# Redesigning a minibinder against a SUKH-3 domain-containing protein

The target is a SUKH-3 domain-containing protein from Actinomycetes, and the binder is a minibinder of 86 residues. The site poses a mixed chemical problem. Its middle is a β-sheet surface rich in aromatic and greasy side chains, which calls for a dry, well-filled contact. Around that middle lie charged and polar residues of both signs, which penalize a buried group that finds no partner. A binder has to cover the first without mishandling the second.

Target sequence: MGNRFPVEVERLLLVAGWSPGRAVEADPCLAAWRSLGLDAEAGPVDFVREFDGLFVRHPPYIDAAGVRHWDHTRFDVAGSVQGISPLMHREYSGLAGMDLYPVGENRWHATLLAGADGGLFCGVDNYLLGYFGRLDAVVAEICRGVRPVLVGEWELGSD

Starting binder sequence: SEEELRRRILRALRRVRPPDSGGYYYYDFDTGEVIFYDYETGEAYYDEDYSLEDYKEYLQFFLYMVFGVNPSIEDVEALLEAAGAL

Co-folded model of the target and the binder:
Amino acid sequence: MGNRFPVEVERLLLVAGWSPGRAVEADPCLAAWRSLGLDAEAGPVDFVREFDGLFVRHPPYIDAAGVRHWDHTRFDVAGSVQGISPLMHREYSGLAGMDLYPVGENRWHATLLAGADGGLFCGVDNYLLGYFGRLDAVVAEICRGVRPVLVGEWELGSD
Amino acid sequence: SEEELRRRILRALRRVRPPDSGGYYYYDFDTGEVIFYDYETGEAYYDEDYSLEDYKEYLQFFLYMVFGVNPSIEDVEALLEAAGAL
């Protein structure tokens, strides 16, 4: 009671190298974001100071046939900036209605993004999903692989 | 409705789902190959390192995240067949 994260999530974070008070240098993240035309914002900066560089293995999930599957979240600004195209970044930002700061990816290279308002989003193909709630609860959801809420989609080329 | 959800899923499966945001993968039912289409160049090529099984697992993830369904691999296969029959 009173813990920042549920015990299970805290353990996953600790195994990944997180500790209370973790603070890494944000300057490399700022440099990477500038390549997308993004100016520093306190929310994204505070987030990456704590989480950038962590590789968090999710608990396994079970499909409809009872088969276990795995995923992870890699908090990695540099990698996700390199991995996101200008088109995808622009379209996700438009759907969110704010600047989005790439902060990581999962096993399938779905992009985790921090919003200028401090919220968190996940881009999957031409869809944007959003996490809603207090930051600590959102981080716990991300680490557990919990499905966020569909925000919107953009149309892929006309067929 | 269930019918509308299925229709949306099949439409999505006929389109591209990029695993890395620079393009998209799709399954060519005629050749049995997975093809990558690059958004920026408009080029398409086969990716020998990205197997059909990898594609099906990605689709499990995609369908869960976007549509809130929890398919088995067999469910994904049935959906791909239904989409490919179009």

Everything below, poses and outcomes alike, comes from structure prediction; nothing here has been measured at the bench.

On the target, W108, A110, V124, Y127 and L129 form the greasy strand surface. D125 sits among them as an acid, while R107 and R147 bring positive charge, and Y61, D63 and H69 make a polar, partly aromatic edge. The starting binder lays its second helix over the strands: its F61 is modelled against N106, W108, A110 and V124, and its F62 against D125 and Y127. The segment from binder residue 15 to 21 runs past D125 and toward the target's G79, Q82 and M88. Each round below is compared with the incumbent, the best design up to that point.

## 1. S21→R

Residue 21 lies in the loop after the binder's first short strand. In the starting design S21 is a small polar side chain that makes only slight contact with the target's G83.

The swap is strongly favored by the calculation, and R21 joins the incumbent. The arginine now lightly touches G79 and Q82. Elsewhere a few contacts disappear, including that of the binder's M65 with L129. A likely reason is reach: arginine is much longer than serine and can meet a polar neighbor such as Q82. The new contacts are modest for so large a shift, though, and do not fully explain it.

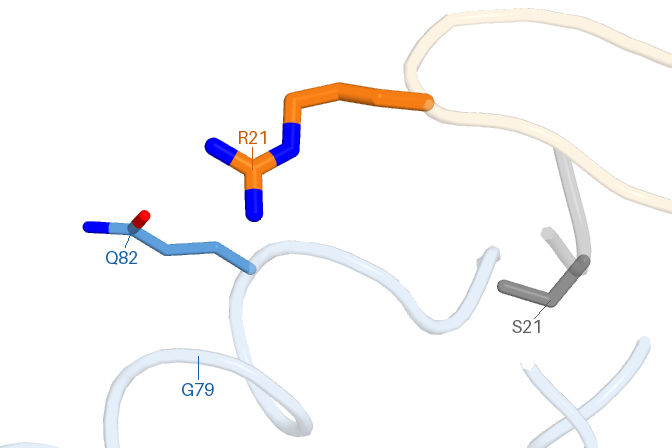
Close-up of S21→R, with the old side chain gray, the new one orange and target residues G79 and Q82 blue. Throughout, dashed lines are the polar contacts of just the one model drawn; the text follows the consensus of the predictions, so the two can differ.

## 2. P18→R / Q60→H

P18 sits in the binder's first strand and has no lasting contact with the target. Q60, on the second helix, hydrogen-bonds to the target's D63.

The pair comes out ahead in the prediction, and both residues carry forward. R18 lies lightly against R107, W108 and H109. H60 gives up D63, hydrogen-bonds to Y61 instead, and rests on Y61 and H69. Nearby, the binder's R17 gains a salt bridge with D125, while E57 loses the one it had with R107. An aromatic histidine plausibly suits the Y61 and H69 edge, but this round alone cannot divide the gain between the two swaps.

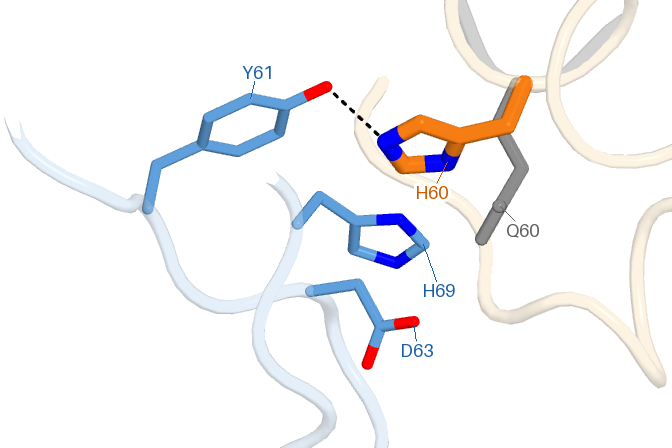
Close-up of Q60→H, with target residues Y61, D63 and H69.

## 3. P19→L

P19, next to the new arginine in the first strand, lies against the target's M88 and D125.

Predicted binding is unchanged, so the incumbent keeps its proline. L19 holds on to M88 and D125, reaches W154 and L156 as well, and its backbone hydrogen-bonds to D125. R18 also gains a hydrogen bond to the backbone of W108. In exchange, R17 loses both its salt bridge and its backbone hydrogen bond to D125, and R15 no longer sits against L156. The extra greasy contact is probably offset by these losses.

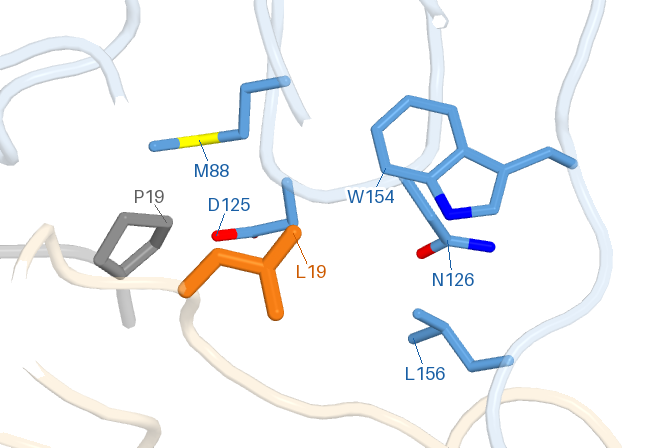
Close-up of P19→L, with target residues M88, D125, N126, W154 and L156.

## 4. F67→A

F67 is on the second helix, at the margin of the interface, where its ring grazes the target's Y127 and R147.

The swap is disfavored by the calculation, and F67 stays. A67 keeps only a faint contact with R147 and none with Y127. Alanine is far smaller than phenylalanine, so the likely cost is lost bulk beside Y127, even though the original contact is slight.

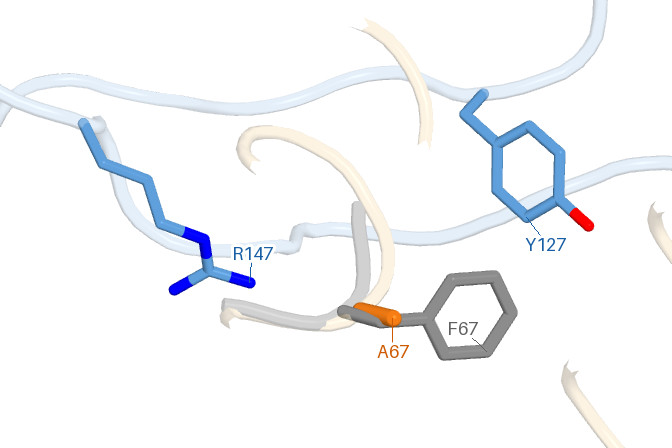
Close-up of F67→A, with target residues Y127 and R147.

## 5. V16→Q / D20→T

V16, in the loop after the first helix, lightly meets D125. D20, at the far end of the first strand, lightly meets G83 and H109.

Together they underperform in silico, and the incumbent stands. Q16 actually brushes more of the target, adding N126 and Y127, while T20 keeps only H109. The damage shows next door: P19 loses its contact with M88 and D125, and R17 loses its backbone hydrogen bond to D125. Trading a greasy valine for a polar glutamine may be part of the cause, but D20→T changes a charge at the same time and the two are not separated.

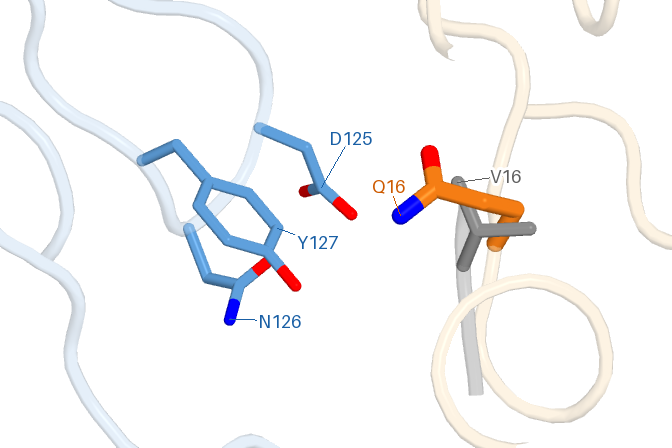
Close-up of V16→Q, with target residues D125, N126 and Y127.

## 6. P19→L / H60→Q

This round pairs the leucine of round 3 with a return to glutamine at 60. In the incumbent, P19 lies on M88 and D125, and H60 hydrogen-bonds to Y61 while resting on Y61 and H69.

Predicted affinity holds level, and neither swap is kept. L19 makes the same contacts as before, including those with W154 and L156. Q60 returns to its hydrogen bond with D63, and E57 regains its salt bridge with R107. It seems that either side chain at 60 can find a polar partner here, at least when leucine occupies 19.

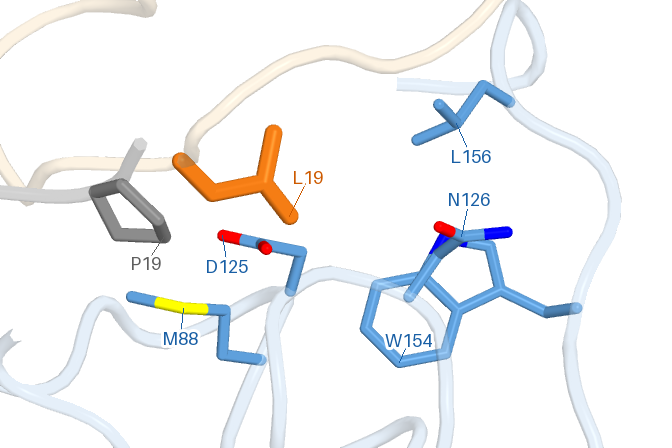
Close-up of P19→L in this round, with target residues M88, D125, N126, W154 and L156.

## 7. Y64→G

Y64, on the second helix, is bound to the target's R147 in several ways: its ring lies against R147, its side chain hydrogen-bonds to the backbone of R147, and its own backbone makes a further hydrogen bond to that residue.

In the prediction this swap comes out neither ahead nor behind, and the tyrosine remains. G64 has no side chain to offer, yet its backbone hydrogen bond to R147 survives. That surviving bond may be why so drastic a cut costs nothing visible.

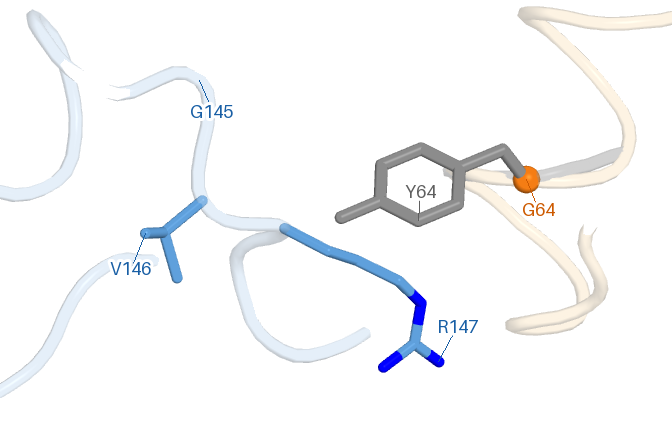
Close-up of Y64→G, with target residues G145, V146 and R147.

## 8. P19→L / A78→D

The leucine at 19 appears once more, now with an acid at 78 on the third helix. P19 has its usual contacts with M88 and D125; A78 has no lasting contact with the target.

The calculation favors neither version, and the incumbent is kept. L19 again adds W154 and L156, and R17 again gives up its backbone hydrogen bond to D125. D78 stays clear of the target, which fits its lack of visible effect.

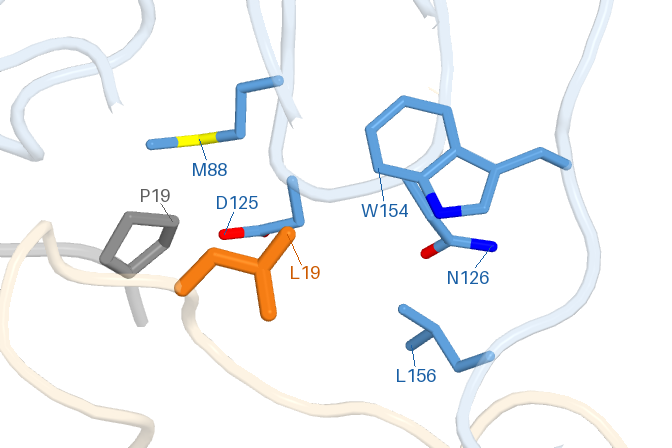
Close-up of P19→L in this round, with target residues M88, D125, N126, W154 and L156.

## 9. S1→D

S1 is the first residue of the binder, in a flexible end that does not meet the target.

Predicted binding is unchanged, and S1 stays. D1 does not reach the target either. The model does shift elsewhere, with R15 losing its contacts to L156 and R18 settling on W108, but the outcome does not follow these shifts.

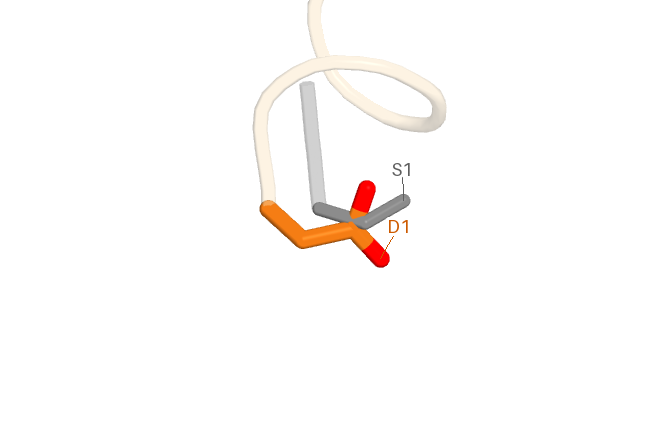
Close-up of S1→D, with no target residue near enough to be drawn.

## 10. R15→A / E57→Y

R15, near the end of the first helix, hydrogen-bonds to the backbone of L156 and lies against that residue. E57, on the second helix, hydrogen-bonds to H69 and rests on W108.

The double swap matches the incumbent in silico without passing it, so both residues stay as they were. A15 has only a trace of contact with L156. Y57 sits against both H69 and W108, and R21 picks up a salt bridge with the target's E105. An aromatic ring is a natural neighbor for H69 and W108, and may make up for what R15 gives away, though the pair leaves that open.

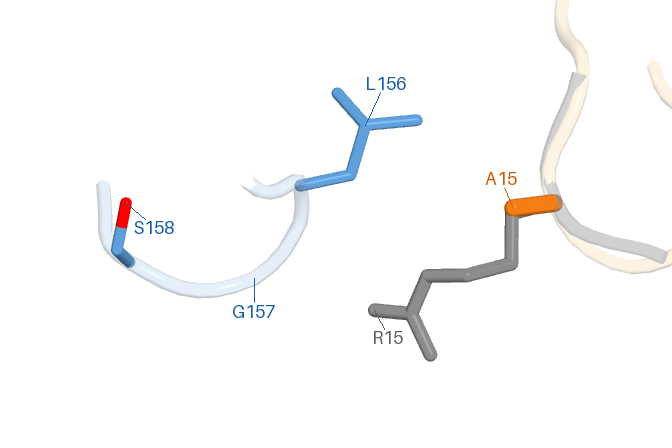
Close-up of R15→A, with target residues L156, G157 and S158.

## 11. V16→Q / R18→A

Glutamine returns at 16, this time beside a truncation at 18. V16 lightly meets D125, and R18 lightly meets R107, W108 and H109.

Predicted affinity decreases sharply, and the incumbent stands. Q16 has no lasting contact in this model, and A18 only grazes D125. R21 swings over to H109, while R15 loses L156 and P19 loses M88. Alanine is too short to span what arginine does, a plausible part of the loss, but the glutamine is present too and the blame cannot be split here.

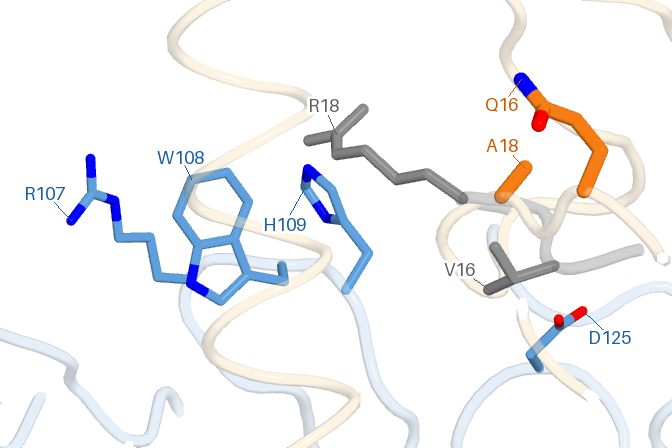
Close-up of R18→A and V16→Q, with target residues R107, W108, H109 and D125.

## 12. V16→I

The same loop position now receives a slightly larger greasy residue. V16 has only its light contact with D125.

The swap makes no difference to predicted binding, and valine stays. I16 settles more firmly on D125 and Y127. Since valine and isoleucine are close in size and character, an even result is unsurprising.

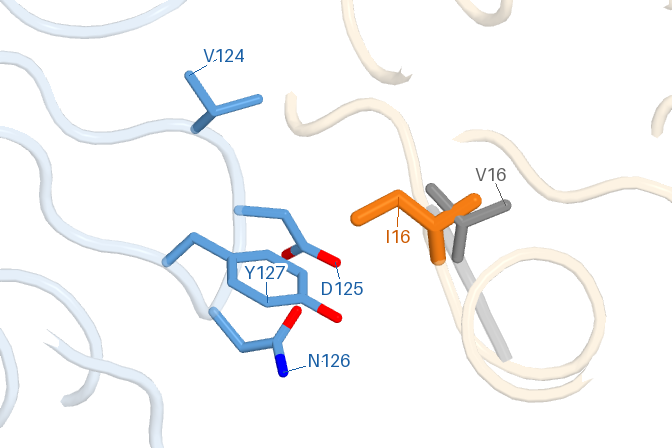
Close-up of V16→I, with target residues V124, D125, N126 and Y127.

## 13. F62→R / F67→Y

Both residues are on the second helix. F62 lies on Y127; F67 lightly meets Y127 and R147.

The pair comes out behind in the prediction, and both phenylalanines stay. On paper the new contacts look rich: R62 forms a salt bridge with D125, hydrogen-bonds to N126 and still covers Y127, while Y67 hydrogen-bonds to Y127. Against that, R17 loses its backbone hydrogen bond to D125 and R15 its contact with L156. Placing a charge where a greasy ring sat may cost more than the salt bridge returns, but the contacts do not settle it, nor which swap matters more.

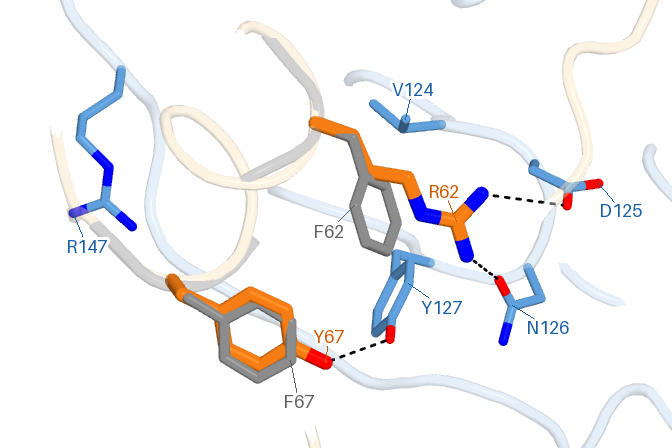
Close-up of F62→R and F67→Y, with target residues V124, D125, N126, Y127 and R147.

## 14. R18→P

This swap restores the starting proline at 18 while leaving R21 and H60 in place. R18 lightly meets R107, W108 and H109.

The reversal underperforms in silico, and R18 stays. P18 has no lasting contact, and R17 loses its salt bridge with D125. This round isolates position 18: with R21 and H60 present, arginine is predicted to be better than proline. Its longer side chain, able to reach W108 and H109, is the likely reason.

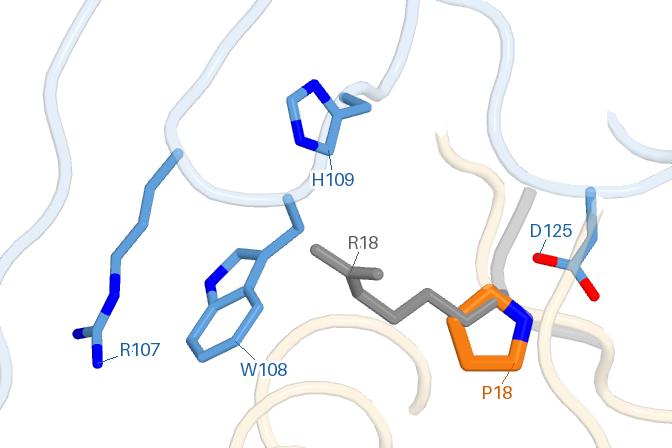
Close-up of R18→P, with target residues R107, W108, H109 and D125.

## 15. R21→S

The last swap undoes round 1 in the current background. R21 hydrogen-bonds to the target's Q82.

Predicted binding is unchanged, and R21 is retained. S21 has no lasting contact with the target. The large gain of round 1 therefore does not reappear as a loss once R18 and H60 are present. The benefit of R21 seems to depend on its surroundings, and the contacts do not show why.

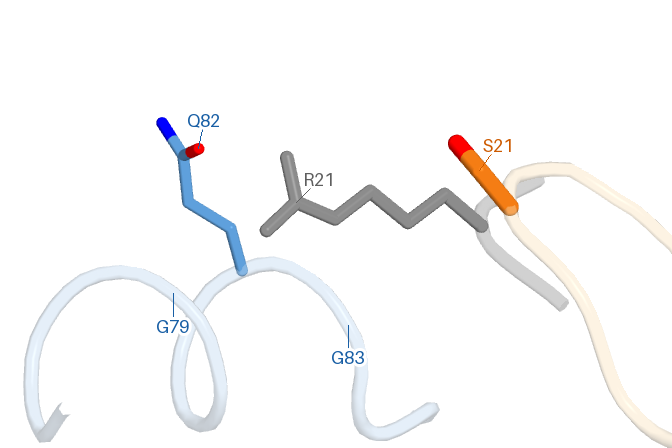
Close-up of R21→S, with target residues G79, Q82 and G83.

## The overall best

The best design is the incumbent left by round 2, carrying S21→R, P18→R and Q60→H. It is strongly favored over the starting design by the calculation.

Final binder sequence: SEEELRRRILRALRRVRRPDRGGYYYYDFDTGEVIFYDYETGEAYYDEDYSLEDYKEYLHFFLYMVFGVNPSIEDVEALLEAAGAL

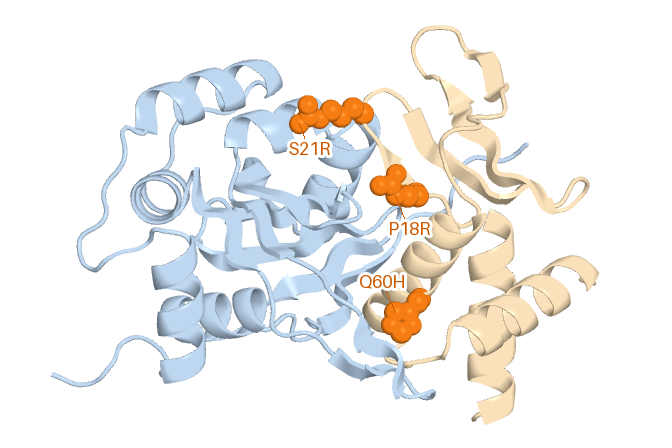
The whole final complex, with the target pale blue, the binder pale orange and the side chains that differ from the start shown as orange spheres.

## What this target wants from a binder

The predictions favor a greasy, aromatic second helix over the target's strands. F61 on W108, A110 and V124, together with M65 and V66 beside V124 and Y127, forms the modelled core, although none of these was swapped. F67 wants bulk, since alanine there is predicted to be worse. F62 is best left aromatic for now, but its only test came together with F67→Y.

Position 18 favors a long arginine near W108 and H109. Proline loses on its own, and alanine loses heavily in company with V16→Q. Position 16 accepts valine or isoleucine; glutamine appears in two losing pairs, so it is a suspect rather than a proven fault.

Other positions are more forgiving. Position 19 takes proline or leucine, and 64 tolerates glycine, perhaps because the backbone still bonds to R147. Position 60 works with histidine or, alongside L19, glutamine. R15 and E57 can be replaced together by alanine and tyrosine. R21 helps greatly in the starting design but looks dispensable in the final one.

What to avoid is trimming the bulk at 67 or the reach at 18, and trusting a new salt bridge to D125 to repay a lost greasy ring. Added contacts alone are a poor guide: several swaps gain them in the model with no predicted benefit.